# Substitutions in a minibinder against a DUF2834 domain-containing protein

Target, a DUF2834 domain-containing protein from Actinomycetota: MTQTISSHARKRRRTLWVMTVVGFFVPTAMFGKFFKDNGFGKDSWKKFGEQAAGNLPAAAILADAGLTANAFITWAAWDAHQNKIRGWWVVYPATFGVGICFGAPLYLLMREYKLGDAAFLPREAG

Starting binder, 63 residues: SKKIIKETLKIEIKMAKQNLKILKEAIEEEKEEDPDVDEEVAEFALEVMEEYIEFLEGMEPKV

The two are predicted to dock like this:
Amino acid sequence: MTQTISSHARKRRRTLWVMTVVGFFVPTAMFGKFFKDNGFGKDSWKKFGEQAAGNLPAAAILADAGLTANAFITWAAWDAHQNKIRGWWVVYPATFGVGICFGAPLYLLMREYKLGDAAFLPREAG
Amino acid sequence: SKKIIKETLKIEIKMAKQNLKILKEAIEEEKEEDPDVDEEVAEFALEVMEEYIEFLEGMEPKV
């Protein structure tokens, strides 16, 4: 076990922490504002979907986010299994409940604390 | 342009259902190895994914 963390590992942890915090609060504030203005019922969810798919630019951004979220989670599931990252599946509600901008850095933080610089070494055959 | 959005939603729904299947398998595997798995959190994760898929499926007819 090393007693020092590399300067690169410290920078990765700091960067990922900032991204995780921003990624949680930005979409949460936006969703909070939308639902405060429109109520919290099923009609508000319907309205949200209609607005998000209501024009090509909005739909393109939604598609970009959704496709990216699914791709990332697919990789994360395989990566977590191989690297024994416990509790990783909380990333699903983080990603699909809040946003990929939260779920992705959250998973990368979990991975960073498990592996650190070891993520860049060849894996032992399992 | 509506066609593109609709086709993209179909792909996204298929990927989300695949990920739900992966999630279910991952939870079952962890339960076998660790009896202290928090089943309430696991159920919440499954519920969120199912609601997300329902949300996407609700959008498809409108496009």

The site was mostly helical. The binder's first helix ran from target Leu56 and Ala59, past Asn70 and Thr74, to Trp88, Trp89 and the loop residue Arg86. Its second helix returned across target Pro93 and Phe96 to Phe48 and Gly49.

Nothing was measured: all structures and outcomes here came from computational prediction. Each step made substitutions in the template, the best binder found up to that point.

Step 1. With L23K and E30Q, the modelled interface deteriorated. Binder Leu23 had rested against target Trp89 and Tyr92, and binder Glu30 had hydrogen-bonded to Trp89. The variant could not be placed reliably, so its contacts were unknown. A charged lysine plausibly suited the aromatic patch poorly, although the loss of the acid may also have mattered.

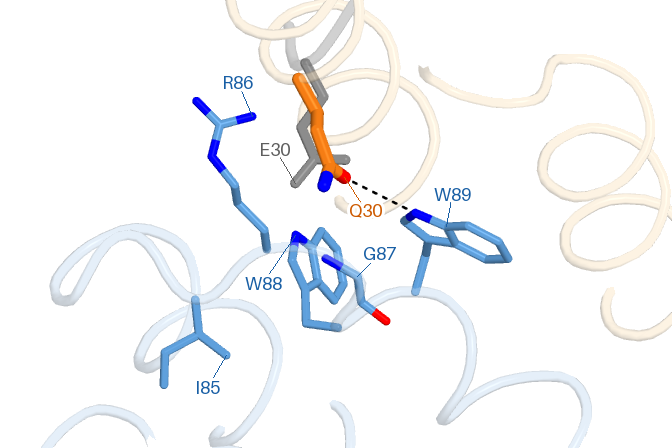
E30Q near target Arg86, Gly87 and Trp89, with the old side chain gray, the new one orange and target residues blue. Here and below, any dashes link polar atoms that lie close in one sampled model; some don't hold up in repeat predictions, and the text doesn't count them.

Step 2. L23K was next paired with M59I, and the modelled interface again deteriorated. Binder Met59 had touched target Gly49 and Leu62, but no dependable pose showed what the branched isoleucine did there. Lys23 was common to both variants, which cast suspicion on it without isolating its effect.

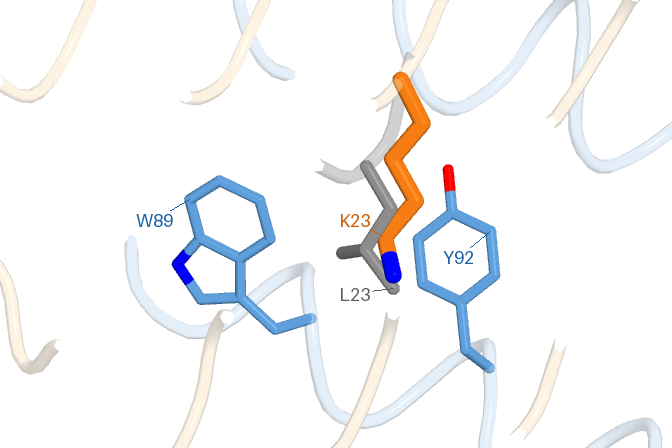
L23K beside target Trp89 and Tyr92.

Step 3. E30D and V41M improved the modelled interface greatly. The shorter Asp30 kept the hydrogen bond to target Trp89, added one to the backbone of Gly87 and formed a salt bridge with Arg86. Binder Met41 lay against Trp89, as valine had. Elsewhere, binder Asn19 and Glu29 gained hydrogen bonds to target Tyr92 and His81, respectively. A better placed carboxylate was a likely explanation, though the substitutions were not tested separately. Both entered the template.

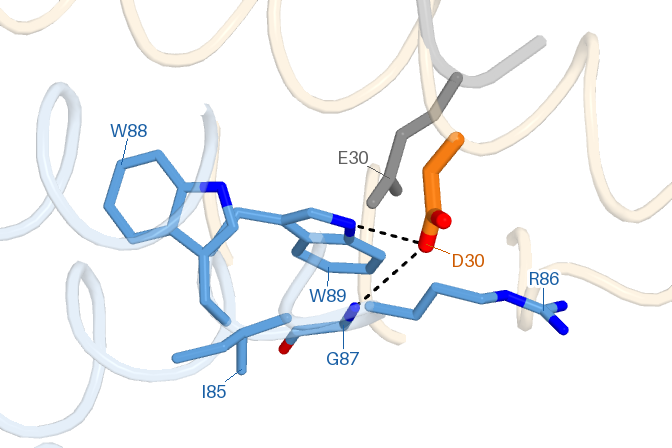
E30D with target Arg86, Gly87 and Trp89.

Step 4. D34R and F55Y caused a large deterioration in the modelled interface. Binder Asp34 had formed a salt bridge with target Arg86; arginine instead put like charges together, and binder Asp30 lost its links to Arg86 and Gly87. Binder Tyr55 hydrogen-bonded to the backbone of target Trp45 and Gly49 but gave up phenylalanine's contact with Phe48. Repulsion and poorer packing may both have outweighed the new bonds.

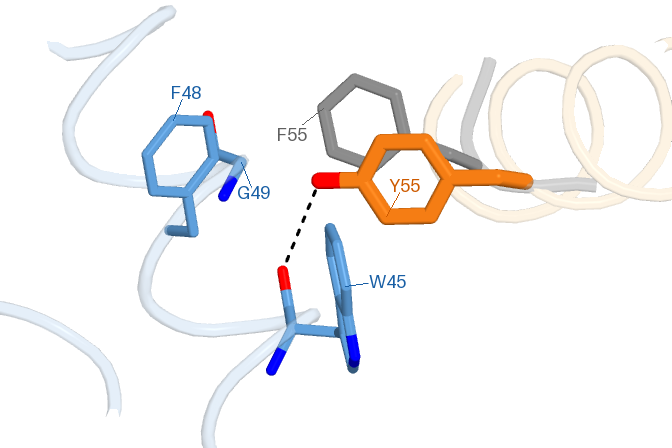
F55Y among target Trp45, Phe48 and Gly49.

Step 5. After D30F and F55Q, the modelled interface deteriorated sharply, and the binder's position became uncertain. Phenylalanine could not reproduce the polar bonds of Asp30 to target Arg86, Gly87 and Trp89. Glutamine, in turn, put a polar amide where a ring had met target Trp45 and Phe48. Either mismatch could have been responsible.

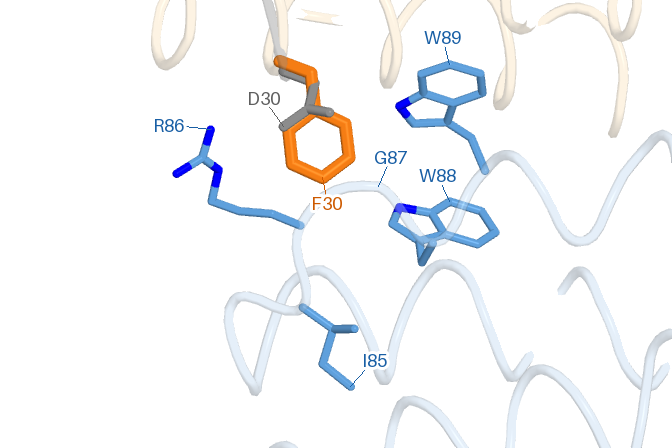
D30F near target Arg86, Gly87 and Trp89, with the variant overlaid on the earlier design's pose.

Step 6. The modelled interface deteriorated with M15L and Y52I. Binder Leu15 still touched target Asn70, and binder Ile52 still touched target Phe96. The losses lay elsewhere, including hydrogen bonds from binder Ala16 to target Asn70 and from binder Asn19 to target Thr74. The changed side-chain shapes may have shifted how the helices sat.

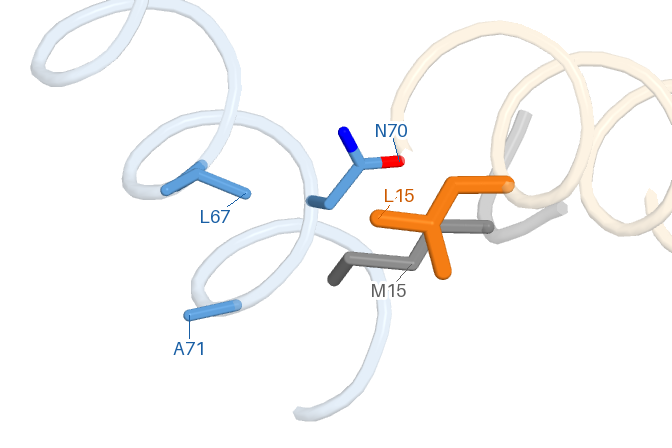
M15L beside target Leu67, Asn70 and Ala71.

Step 7. A26P and E33Y brought a severe deterioration of the modelled interface, leaving no trustworthy pose. Binder Ala26 had nestled against target Trp88 and Trp89, whereas binder Glu33 had only grazed target Arg86. Proline lacks a backbone amide hydrogen and tends to bend a helix, making it the likelier cause, though tyrosine could not be excluded.

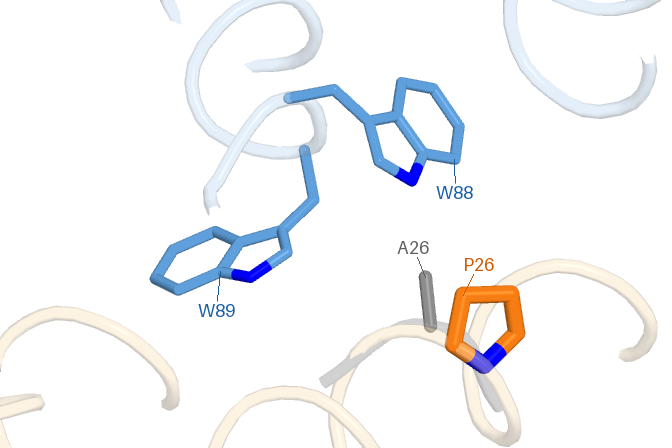
A26P by target Trp88 and Trp89, with the variant superposed on the earlier design's pose.

Step 8. E12D and A16S improved the modelled interface. Asp12 retained glutamate's contacts with target Gly66 and Leu67 and added a hydrogen bond to Asn70. Ser16 kept its backbone bond to Asn70 and added another through its hydroxyl. Farther away, binder Met59 moved from target Gly49 toward Ala52 and Ala53, and binder Val63 reached Ala53. Short polar side chains seemed to suit the target's amide, and the template took both.

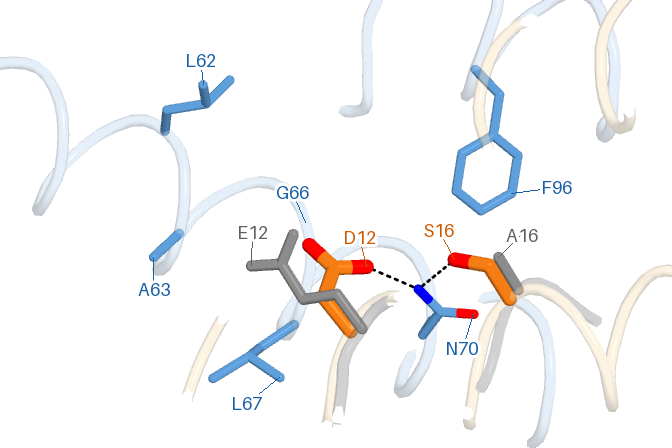
E12D and A16S near target Gly66, Leu67 and Asn70.

Step 9. When D12Q, A45V and K62R were combined, the modelled interface deteriorated markedly. The longer Gln12 met target Ala63 and Leu67 but lost aspartate's bond to Asn70. Val45 stayed against target Trp89 and Pro93, and Arg62 preserved the salt bridge to target Glu50. Binder Leu23 and Ala26, however, lost contact with Trp89, perhaps because the bulkier valine crowded that ring.

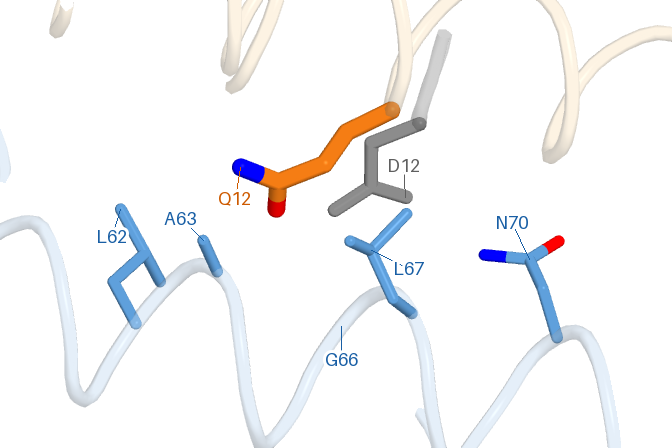
D12Q with target Ala63, Gly66, Leu67 and Asn70.

Step 10. I5Y and D34Q also produced a large deterioration in the modelled interface. Binder Ile5 had fitted against target Leu56 and Ala59; tyrosine lay against Ala53 instead, a contact that binder Met59 lost. Neutral Gln34 could only hydrogen-bond to target Arg86, where aspartate had made a salt bridge. An oversized ring and a missing charge were both plausible causes.

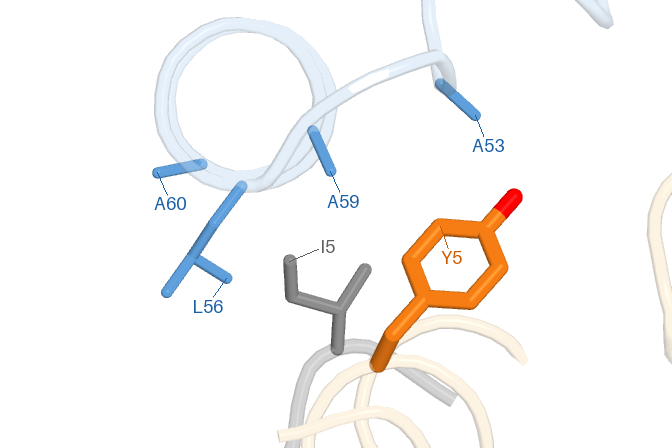
I5Y among target Ala53, Leu56, Ala59 and Ala60.

Step 11. Under I5L, L23F and E29R, the modelled interface deteriorated greatly, and no reliable arrangement emerged. Leucine altered the branching of the side chain facing target Leu56 and Ala59, and phenylalanine added bulk beside Trp89 and Tyr92. Arginine reversed the charge of a residue that had hydrogen-bonded to target His81. Their contributions could not be separated.

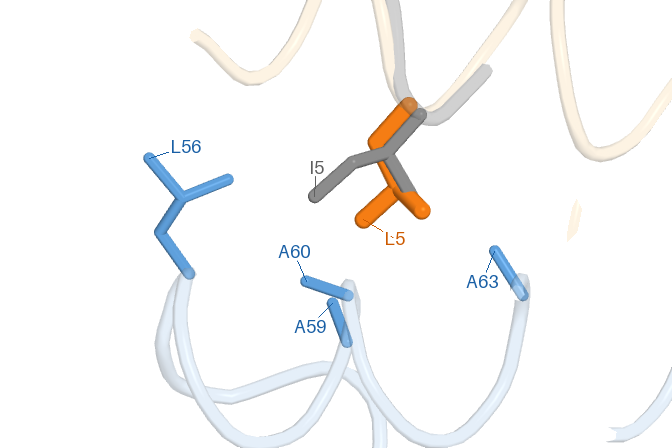
I5L near target Leu56, Ala59, Ala60 and Ala63.

Step 12. I11Y, D34N and M49V led the modelled interface to deteriorate. Tyr11 made fuller contact with target Leu67 than isoleucine had, but Asn34 reduced the salt bridge with target Arg86 to a hydrogen bond. Binder Met49 had spanned target Tyr92 and Phe96, whereas the shorter valine reached only Tyr92. The added packing apparently did not make up for these losses.

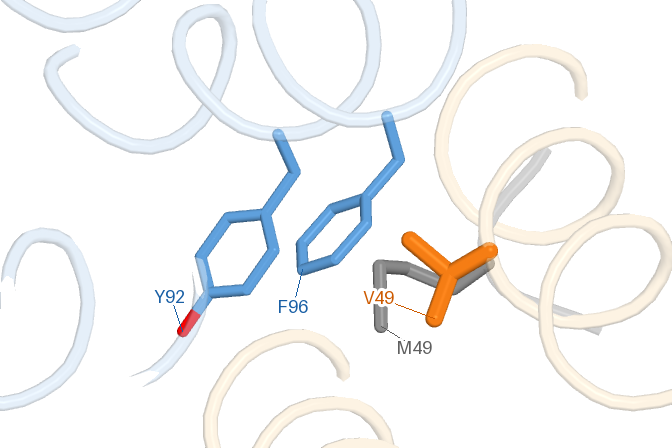
M49V beside target Tyr92 and Phe96.

Step 13. With I5L, N19F and K62R, the modelled interface deteriorated steeply and the pose was unresolved. Binder Asn19 had hydrogen-bonded to target Asn70, Thr74 and Tyr92, a network that a phenyl ring could not sustain. This was the most evident chemical loss, although I5L and K62R had each appeared in another poor variant.

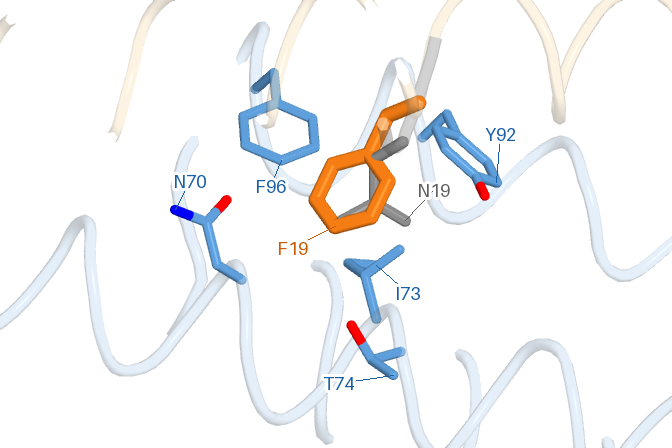
N19F among target Asn70, Thr74 and Tyr92.

Step 14. V48M and F55S were followed by a pronounced deterioration of the modelled interface. Met48 kept valine's contact with target Pro93 but exchanged Phe96 for Gly97. Binder Phe55 had lain among target Trp45, Phe48, Gly49 and Leu62, where the small serine made no lasting contact. Vacating this hydrophobic patch was probably costly.

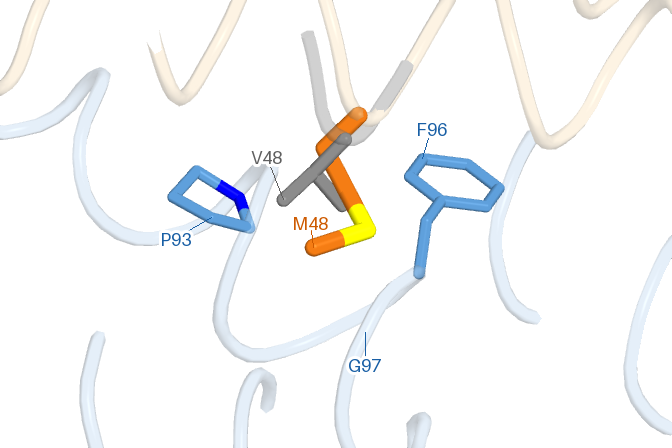
V48M with target Pro93, Phe96 and Gly97.

Step 15. The modelled interface deteriorated heavily with K2N and L23N, and the binder could not be positioned with confidence. Binder Lys2 had made no persistent contact with the target, so Asn23 was the stronger suspect. Although similar to leucine in size, asparagine presented a polar amide to the rings of target Trp89 and Tyr92.

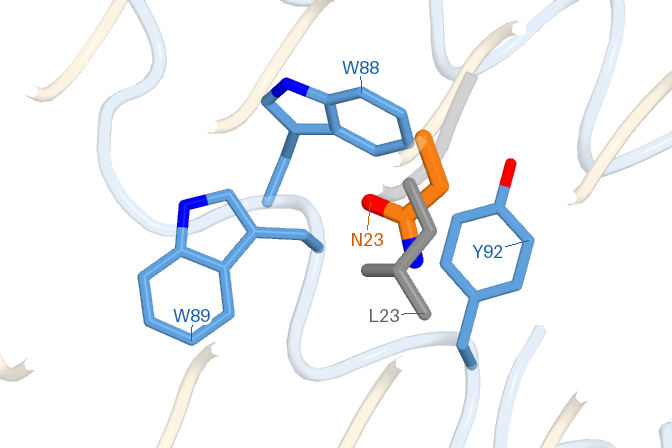
L23N near target Trp88, Trp89 and Tyr92.

Step 16. On introduction of I5V, E33D and A45S, the modelled interface improved. The smaller Val5 kept target Leu56 and Ala59 and also touched Ala60, suggesting a closer fit to that surface. Asp33 brushed target Arg86, with which glutamate no longer had regular contact. Ser45 lay against target Trp89 and Pro93, as alanine had. These small differences did not identify a single cause, and all three substitutions passed into the template.

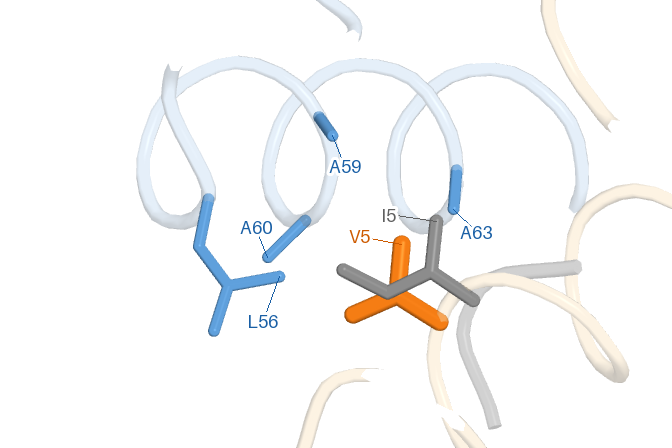
I5V beside target Leu56, Ala59 and Ala60.

Step 17. E29Q and V48F made the modelled interface deteriorate considerably. Gln29, like glutamate, only skimmed target His81. Phe48 of the binder retained target Pro93 and Phe96 and added Gly97, but binder Val5 and Leu9 lost target Ala60 and Ala63, respectively. The large ring may have pushed the binder out of its former fit.

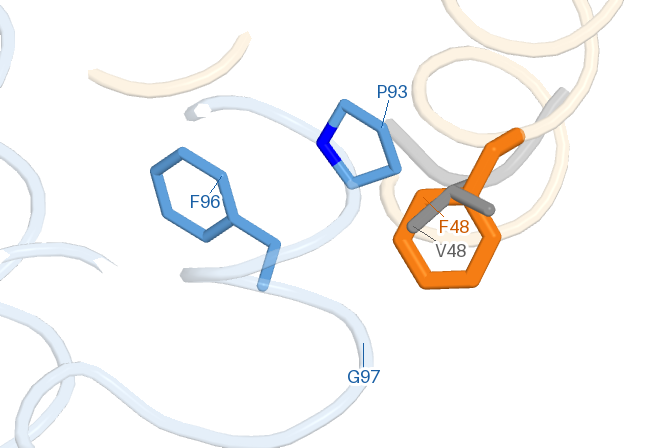
V48F with target Pro93, Phe96 and Gly97.

Step 18. D30N and D34Q gave a major deterioration in the modelled interface. Asn30 still touched target Trp89 but lost aspartate's hydrogen bonds to that residue and to the Gly87 backbone. Gln34 scarcely reached target Arg86, and the salt bridge disappeared. Since amides resemble acids in shape, the result suggested that negative charge mattered beside this loop.

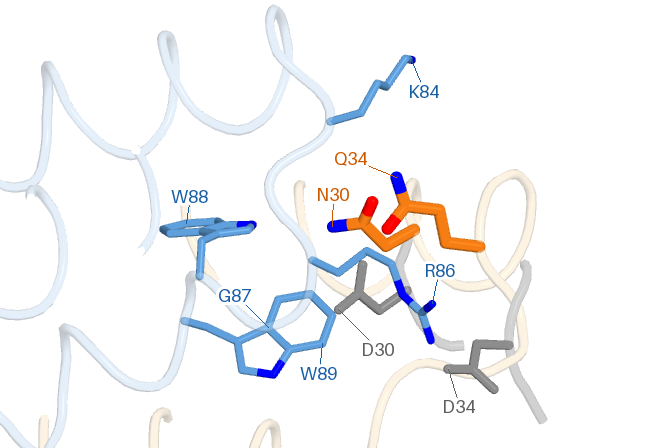
D30N and D34Q near target Arg86, Gly87 and Trp89.

The best design overall was the template from step 16, carrying I5V, E12D, A16S, E30D, E33D, V41M and A45S. Its modelled interface was greatly improved over the start and was predicted with confidence.

Final binder: SKKIVKETLKIDIKMSKQNLKILKEAIEEDKEDDPDVDEEMAEFSLEVMEEYIEFLEGMEPKV

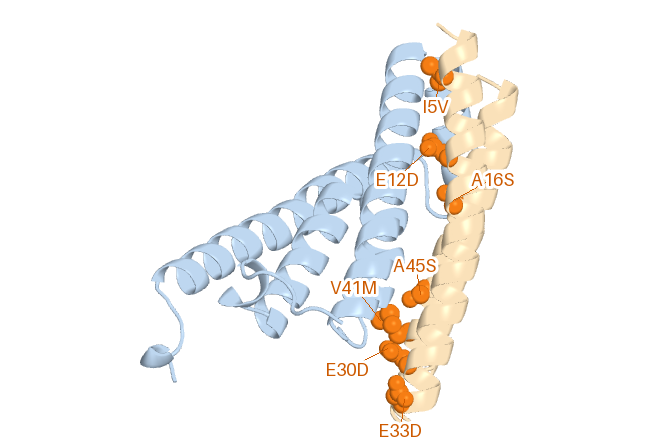
The final complex, with the target pale blue, the binder pale orange and side chains that differ from the start as orange spheres.

Because substitutions were always made in groups, the preferences at single positions remained inferences. At the target's polar features, the predictions favored short polar side chains. Binder Asp30 bonded to target Gly87 and Trp89, and binder Asp34 paired with target Arg86. Binder Ser16 and Asn19 engaged target Asn70, with Asn19 also reaching Thr74 and Tyr92, while binder Asp12 finally bonded to the backbone of target Leu67.

Elsewhere the predictions favored nonpolar side chains of fitting size. Binder Leu23, Ala26 and Met41 surrounded target Trp89, with a small residue at binder position 45. Binder Val48, Met49 and Tyr52 covered target Phe96, binder Phe55 met target Phe48, and binder Val5 and Met59 lay along the target's surface from Ala52 to Ala60.

The predictions argued against neutralizing or reversing the acids near target Arg86, placing proline in the first helix, and replacing binder Asn19 with a hydrophobic ring. They likewise disfavored polar residues at binder positions 23 and 55, and added bulk at positions 5, 23 and 48.